# Substitutions in a minibinder against a Geobacteraceae carrier domain-containing protein

The target was a carrier domain-containing protein from Geobacteraceae: MTDYTDTIRSFIENEMAGPGPKVTLSPSDSLIDKGIVDSLGVQRLIAYLEKEFGVQIADTEIVPEHFETISAVAQFINWKLTAKE

The starting design was a 94-residue minibinder: PSKEEIKKALEKVPELPEEEFAEEMKKFVEKYMKEEEDREEAKREVEKLMKELKEAEEAVKKGKKKAKKKKRRIYRVLKFQLGIFYRIILRRLN

In silico complex, binder last:
Amino acid sequence: MTDYTDTIRSFIENEMAGPGPKVTLSPSDSLIDKGIVDSLGVQRLIAYLEKEFGVQIADTEIVPEHFETISAVAQFINWKLTAKE
Amino acid sequence: PSKEEIKKALEKVPELPEEEFAEEMKKFVEKYMKEEEDREEAKREVEKLMKELKEAEEAVKKGKKKAKKKKRRIYRVLKFQLGIFYRIILRRLN
């Protein structure tokens, strides 16, 4: 099982955490509770994931459970990639 | 409505006070979601979260521990959900 956590963490830390001081995120930090994945942030994250990993994320799959933490996003991406065949 | 107009509306809703946010999300959905099926589903999701928010607000008034954290989480989930509605709206513009 390939672990995508570091790749996804890097994008979120560098591109989504805002212009202020760099934020270090653990894989278990809630992205939703921290406000990182809000109405616009979720758009950025989805676009990145689709491009970086070559997947298509259906609207029905965009739920808090899949985007709650970096670890959850990595598991969701792994599931998408293994389900494609 | 233009994509720029919709984006401006999206950016204003999260800036509202928490007590106004859910009602403004419903207005946003009603104004910009053109397909009836999408609009009705989105309204159901917002109303579900509004009910949870109202319950959390009552718990805060009763001084229950963790109620403020639960209220803040519901608000954050509403912001996340608004992003999904925006994605649906943009997909249907053409």

All structures and binding outcomes here were predicted by computation, not measured.

Step 1. Swapped into the starting design, the first parent sequence, R73K impaired predicted binding. Arg73, in the binder's fourth helix, had formed salt bridges with the target's Asp33 and Glu68, and with lysine there the binder could not be placed reliably. Lysine keeps the positive charge, so arginine's longer reach and broad guanidinium group may have been what mattered. Arg73 stayed.

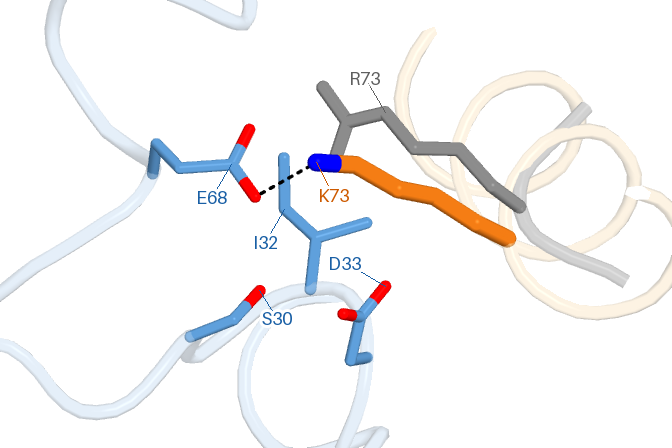
R73K near the target's Ile32, Asp33 and Glu68, with the old side chain in gray, the new one in orange and target residues in blue. Each close-up shows one of several predicted models, with close polar atoms joined by dashes; the description keeps to bonds found in a majority of the models.

Step 2. I'd call R73K with R91H a heavy loser for predicted binding. The pair altered both the arginine that bridged the target's Asp33 and Glu68 and the binder's Arg91, which had paired with target Asp59. No dependable complex emerged, and the pair was dropped. The loss exceeded that of R73K alone, suggesting that a short, mostly uncharged histidine was a poor stand-in for Arg91.

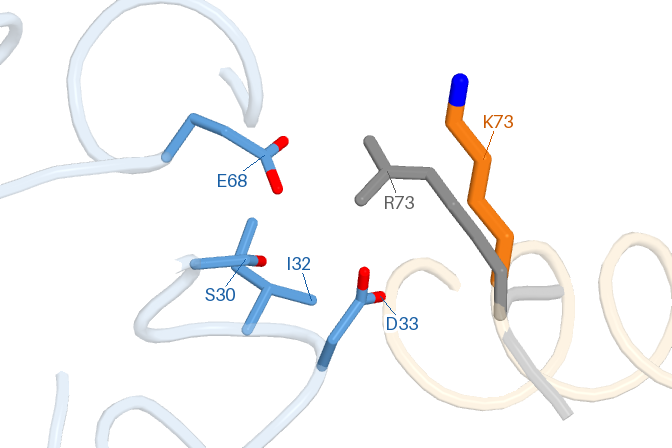
R73K, with the variant laid onto the earlier design's pose, near the target's Ile32, Asp33 and Glu68.

Step 3. G83Y likely disfavored complex formation, and by a large predicted margin. The binder's Gly83 had lain close enough to hydrogen-bond through its backbone to the target's Gln43. The variant had no convincing binding position, plausibly because a tyrosine ring could not fit where the fourth helix approached the target so closely. Glycine was kept.

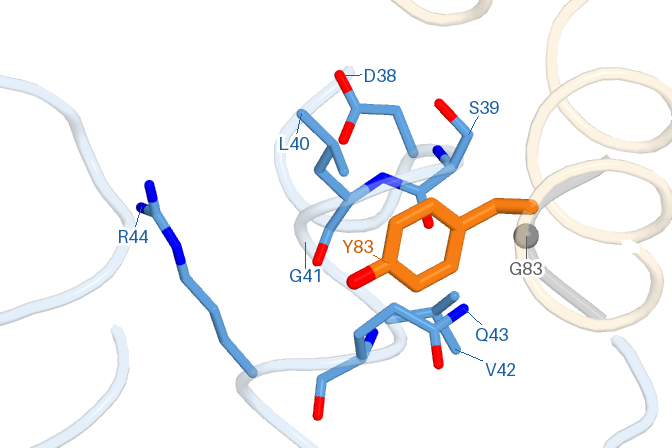
G83Y, laid onto the earlier design's pose, among the target's Ser39, Val42 and Gln43.

Step 4. The binder bearing R73P, L82F and R87G was predicted to stick far worse than the parent sequence. Besides the salt bridges of Arg73, the parent had Leu82 resting on target Ser39, and Arg87 lying across target Ile46 and Ile62 while pairing with Glu50 and Asp59. Proline and glycine both tend to destabilize helices, but with no trustworthy model of the complex, the blame could not be divided. None was retained.

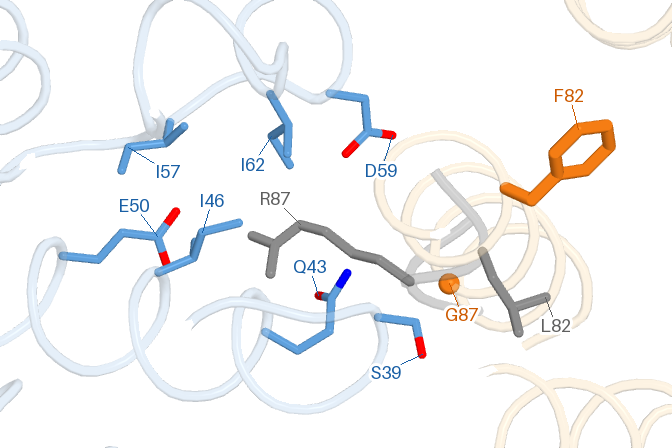
R87G and L82F with the target's Ser39, Ile46, Glu50, Asp59 and Ile62.

Step 5. On this prediction, G83T would have made binding much weaker. The parent's close approach to target Gln43 gave way to an uncertain arrangement, and the substitution was discarded. Threonine is far smaller than tyrosine, so the result suggested that binder position 83 had little room even for a modest branched side chain.

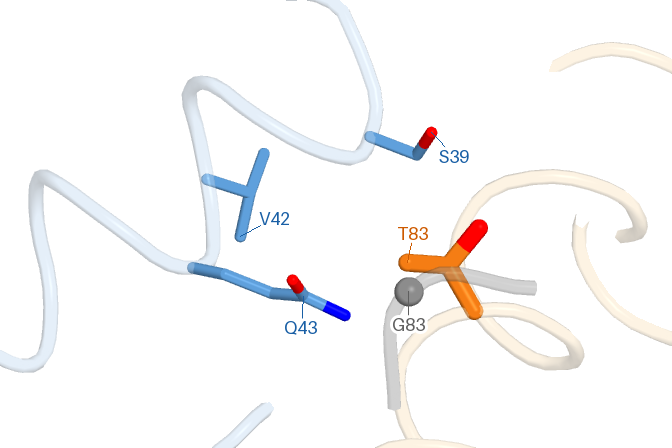
G83T beside the target's Ser39, Val42 and Gln43.

Step 6. Next to the parent sequence, the variant with F80W and I88N was modelled to bind far worse. The binder's Phe80 had nestled among the target's Ile32, Val37, Val42, Ile62, Val63, Pro64 and Phe67, whereas its Ile88 only grazed target Asp59. Tryptophan may have been too large for that hydrophobic pocket, although the variant gave no reliable structure and neither change was tested alone. Both were left behind.

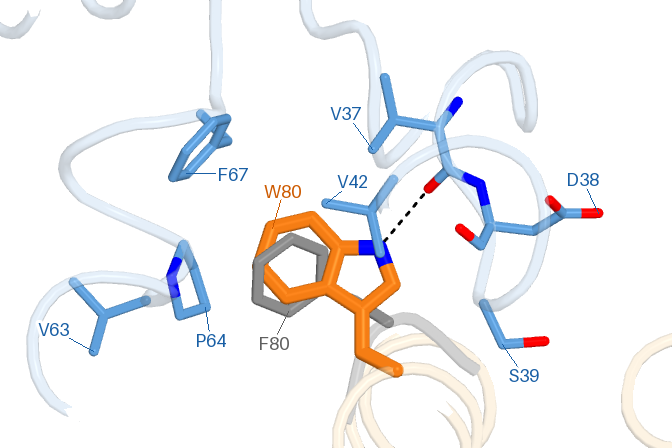
F80W among the target's Val37, Val42, Val63, Pro64 and Phe67.

Step 7. Swapped into the parent sequence together, K79L, F80W and G83F severely impaired predicted binding. The binder's Lys79 had made a backbone-to-backbone hydrogen bond with target Ser39, which leucine could in principle preserve. Crowding from the added bulk at positions 80 and 83 seemed the likelier cause, but the bound arrangement was too uncertain to confirm it. The parent was unchanged.

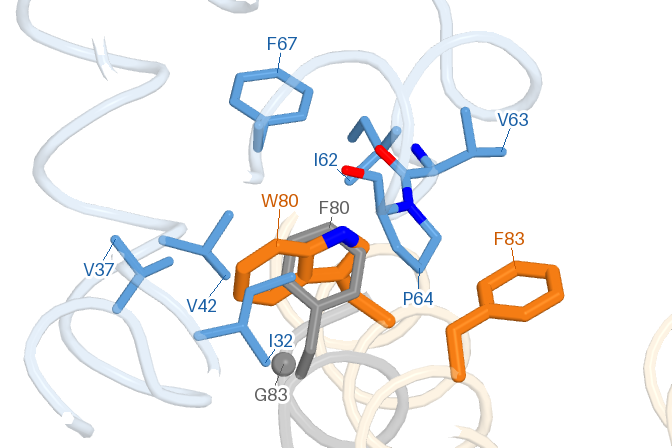
F80W and G83F with the target's Ile32, Val37, Val42, Ile62 and Phe67.

Step 8. I'd call L10F with I84K a big winner for predicted binding. In the binder's first helix, Leu10 had touched the target's Ser39 and Leu40, and Phe10 now leaned on Ser39. Lys84 kept isoleucine's contact with target Ile62, probably through its hydrocarbon stem, while bringing positive charge to an acidic neighborhood. Nearby, binder Arg91 gained a salt bridge to target Glu50 and a hydrogen bond to the Ile57 backbone, and binder Arg92 paired with target Asp59. The binder's Arg87 let go of Asp59, and its Arg76 stopped resting against target Asp33. This rearrangement may explain the gain, though neither substitution could be credited alone. Both entered the parent sequence.

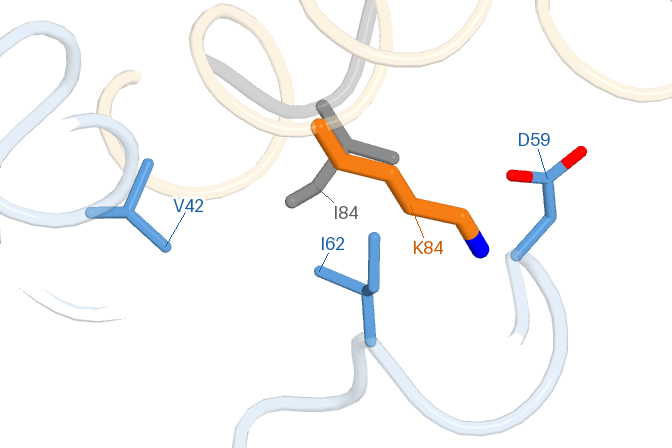
I84K beside the target's Val42, Asp59 and Ile62.

Step 9. R87Q likely favored complex formation, according to the prediction. The binder's Arg87 had contacted the target's Ile46 and Ile62 and formed a salt bridge with Glu50. Glutamine kept only the Ile46 contact, and the hydrogen bond from binder Gly83 to target Gln43 also disappeared. These losses did not explain the improvement, though arginine may have become dispensable once Arg91 reached Glu50. Gln87 was carried forward.

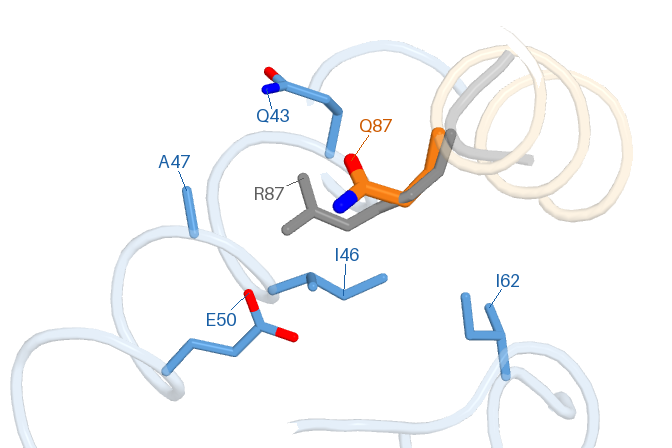
R87Q near the target's Gln43, Ile46, Glu50 and Ile62.

Step 10. The binder bearing F10N was expected to stick less well than the parent sequence. In the current parent, Phe10 covered both Ser39 and Leu40 of the target. Asparagine made a hydrogen bond to Ser39 but abandoned Leu40, suggesting that nonpolar coverage was worth more here than a polar bond that must compete with water. Phe10 stayed.

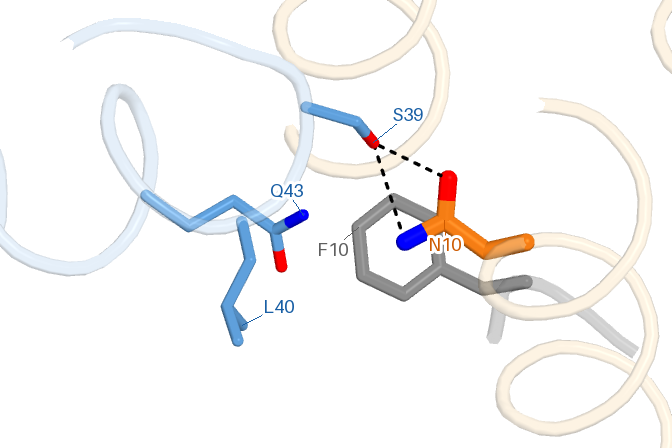
F10N beside the target's Ser39, Leu40 and Gln43.

Step 11. On this prediction, R73L, R76W and Y86H together would have made binding much weaker. The binder's Arg76 had lain against the target's Ile32 and Gly35 and hydrogen-bonded to the Asp33 backbone, while its Tyr86 rested on target Gln43. Leucine could not supply the salt bridges of Arg73, but any of the changes might have contributed. The variant had no well-defined place on the target and was set aside.

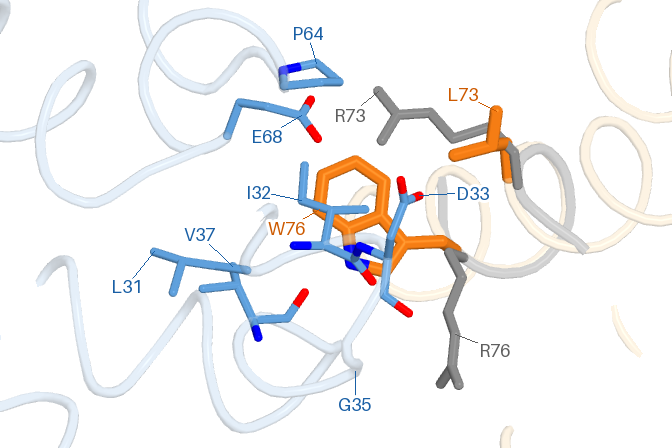
R76W and R73L, laid onto the earlier design's pose, near the target's Ile32, Asp33, Gly35 and Glu68.

Step 12. Next to the parent sequence, the R73I variant was computed to bind far worse. The salt bridges to the target's Asp33 and Glu68 vanished, and isoleucine merely brushed Asp33. Taken with the lysine result, this implied that the acidic patch needed both the charge and the shape of arginine, which was kept.

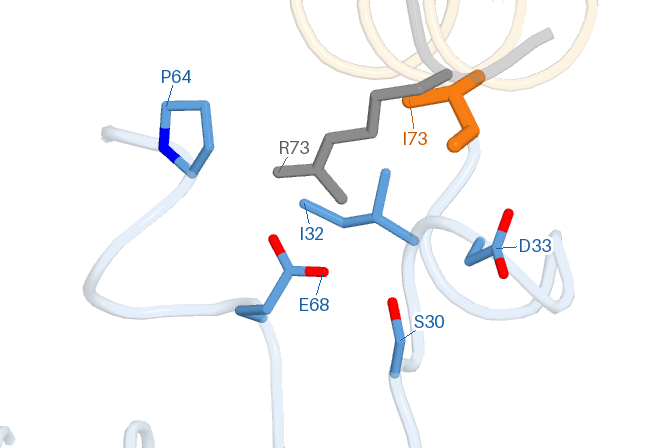
R73I near the target's Ile32, Asp33, Pro64 and Glu68.

Step 13. Introduced into the parent sequence, L49K, L82F and G83P sharply reduced predicted binding. Position 49, in the binder's third helix, had no consistent contact before or after, and Phe82 only skimmed the target's Ser39, where leucine had sat snugly. Pro83 pressed on target Ser39, Val42 and Gln43, whereas glycine had just grazed the first two. Elsewhere, binder Phe10, Pro14 and Lys84 gained contacts with target Gln43, Ser39 and Asp59, respectively, while binder Lys79 lost target Asp38 and binder Arg92 lost its salt bridge. Proline may have strained the helix despite the new contacts, but its effect was not isolated. The set was rejected.

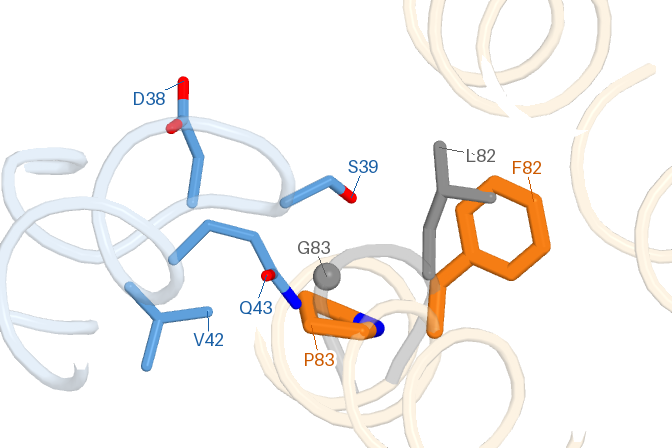
G83P and L82F with the target's Asp38, Ser39, Val42 and Gln43.

Step 14. I'd call F80W with G83Q a loser by a wide predicted margin. The pair enlarged both the binder's ring in the hydrophobic pocket and its glycine facing target Ser39 and Val42. No credible complex was obtained, and neither change was kept. Overcrowding again fitted the result, although tryptophan's own share remained unknown.

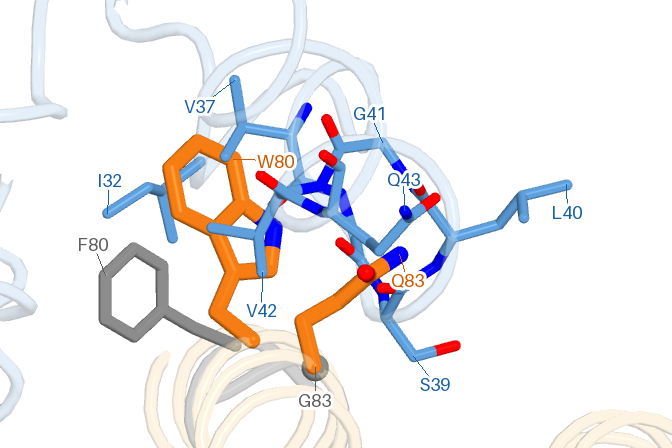
F80W and G83Q, laid onto the earlier design's pose, among the target's Val37, Ser39, Val42 and Gln43.

Step 15. R92L likely disfavored complex formation, as modelled. Arg92, near the binder's C-terminus, had formed a salt bridge with the target's Asp59, and leucine found no lasting contact to replace it. That charge pair appeared to be useful even at the end of the helix, so Arg92 remained.

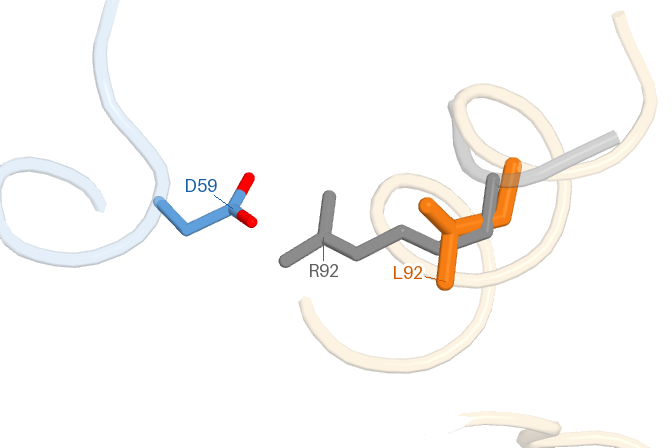
R92L beside the target's Asp59.

Step 16. The binder bearing P14I was predicted to stick better than the parent sequence. Pro14, in the first helix, had made only glancing contact with target Ser39, while isoleucine settled against target Leu40. The binder's Lys79 backbone also gained a hydrogen bond to Ser39, and its Lys84 gained one to the backbone of target Ile62. Better hydrophobic cover for Leu40 was a plausible cause, and Ile14 joined the parent sequence.

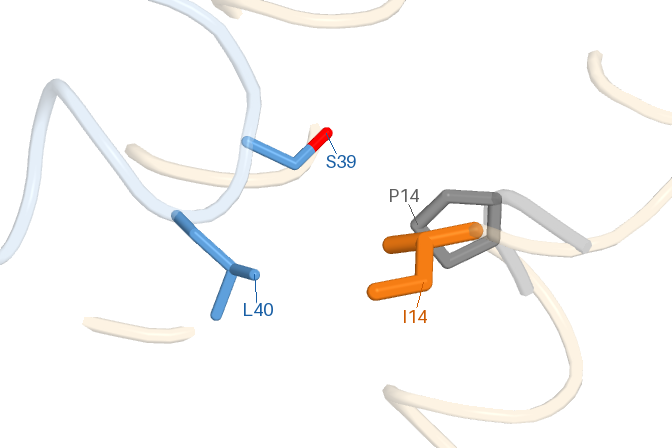
P14I beside the target's Ser39 and Leu40.

Step 17. On this prediction, K79Q, Q81Y and Q87I together made binding stronger. The binder's Gln79 preserved lysine's contact with target Asp38 and its backbone hydrogen bonds to Ser39. Tyr81 lay against target Pro64, which glutamine had hardly reached. Ile87 fitted against target Gln43 and Ile62, where Gln87 had by then made only faint contact. Binder Lys84 added a hydrogen bond to the target's Asp59 backbone, while binder Phe80 lost touch with target Ile32. Aromatic rings pair well with proline, and isoleucine suits a nonpolar neighbor, so closer packing may have helped, but the credit belonged to the set. All three were carried forward.

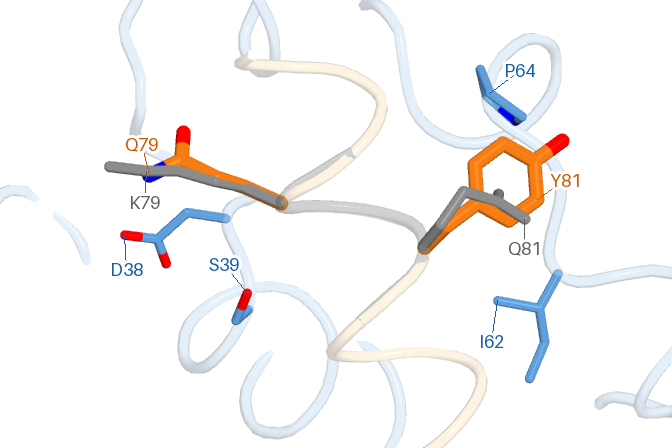
K79Q and Q81Y with the target's Asp38, Ser39, Ile62 and Pro64.

Step 18. Next to the parent sequence, the I88H variant was predicted to bind about equally well. Histidine kept isoleucine's contact with target Asp59 and added a hydrogen bond to it, and binder Phe80 regained target Ile32. The new bond may have added little because Asp59 already had the binder's Arg91 and Arg92 as partners. Ile88 stayed.

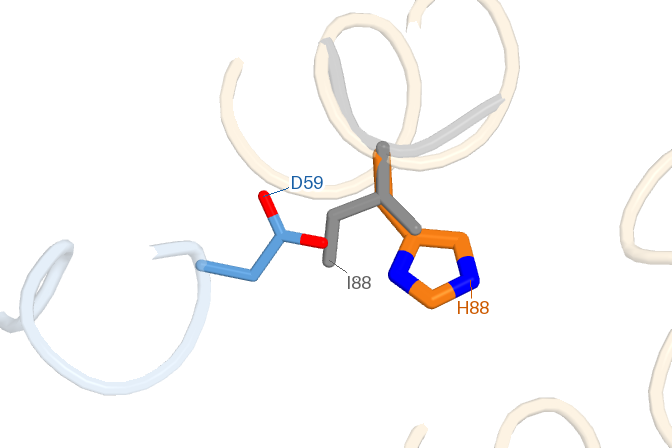
I88H beside the target's Asp59.

Step 19. Swapped into the parent sequence, Q79R left predicted binding essentially unaltered. Arginine lost the contact with target Asp38 and formed no salt bridge with it, but the backbone hydrogen bonds to target Ser39 persisted. Lysine, glutamine and arginine all supported those bonds, suggesting that binder position 79 worked mainly through its backbone. Gln79 was retained.

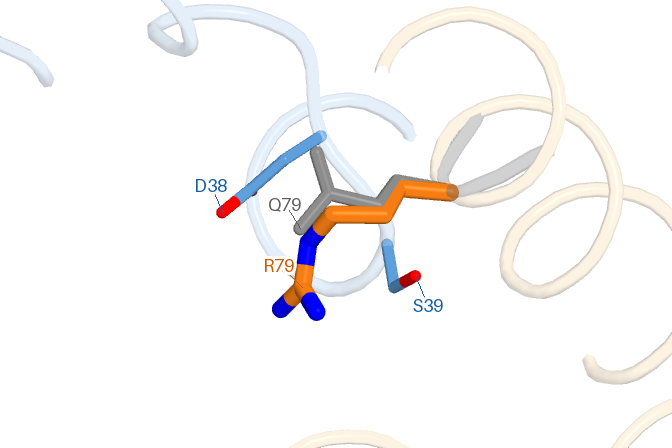
Q79R beside the target's Asp38 and Ser39.

The best design overall was the one from step 17, which differed from the start by L10F, P14I, K79Q, Q81Y, I84K and R87I. It was predicted to bind far better than the starting design, with a confidently modelled interface.

Its sequence was: PSKEEIKKAFEKVIELPEEEFAEEMKKFVEKYMKEEEDREEAKREVEKLMKELKEAEEAVKKGKKKAKKKKRRIYRVLQFYLGKFYIIILRRLN

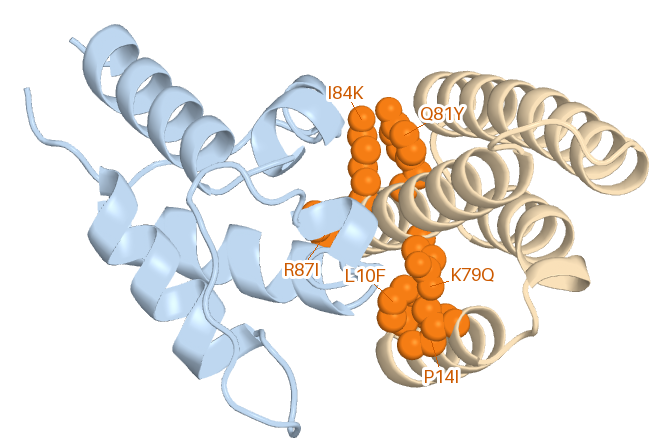
The whole final complex, with the target in pale blue, the binder in pale orange and the side chains that differ from the start as orange spheres.

For this target, the predictions favored a helix with a closely fitted center and arginines toward both ends. At the center, the binder's Phe80 filled the pocket lined by target Val37, Val42, Ile62, Val63, Pro64 and Phe67, and its Gly83 seemed to allow a close approach. At one end, binder Arg73 bridged target Asp33 and Glu68, with Arg76 holding the Asp33 backbone. At the other, binder Arg91 paired with target Glu50 and shared Asp59 with Arg92.

Around that core, the predictions favored nonpolar side chains at binder positions 10 and 14 to cover target Leu40. The binder's Tyr81 against target Pro64, and its Lys84 and Ile87 against target Ile62, all belonged to favorable combinations, while its Leu82 and Tyr86 kept their places on target Ser39 and Gln43. Binder positions 79 and 88 tolerated some variation. The predictions argued against adding a side chain at position 83, replacing Arg73 or Arg92, or putting a small polar residue at position 10. Tryptophan at position 80 and proline within the fourth helix also looked best avoided, though both were seen only alongside other substitutions.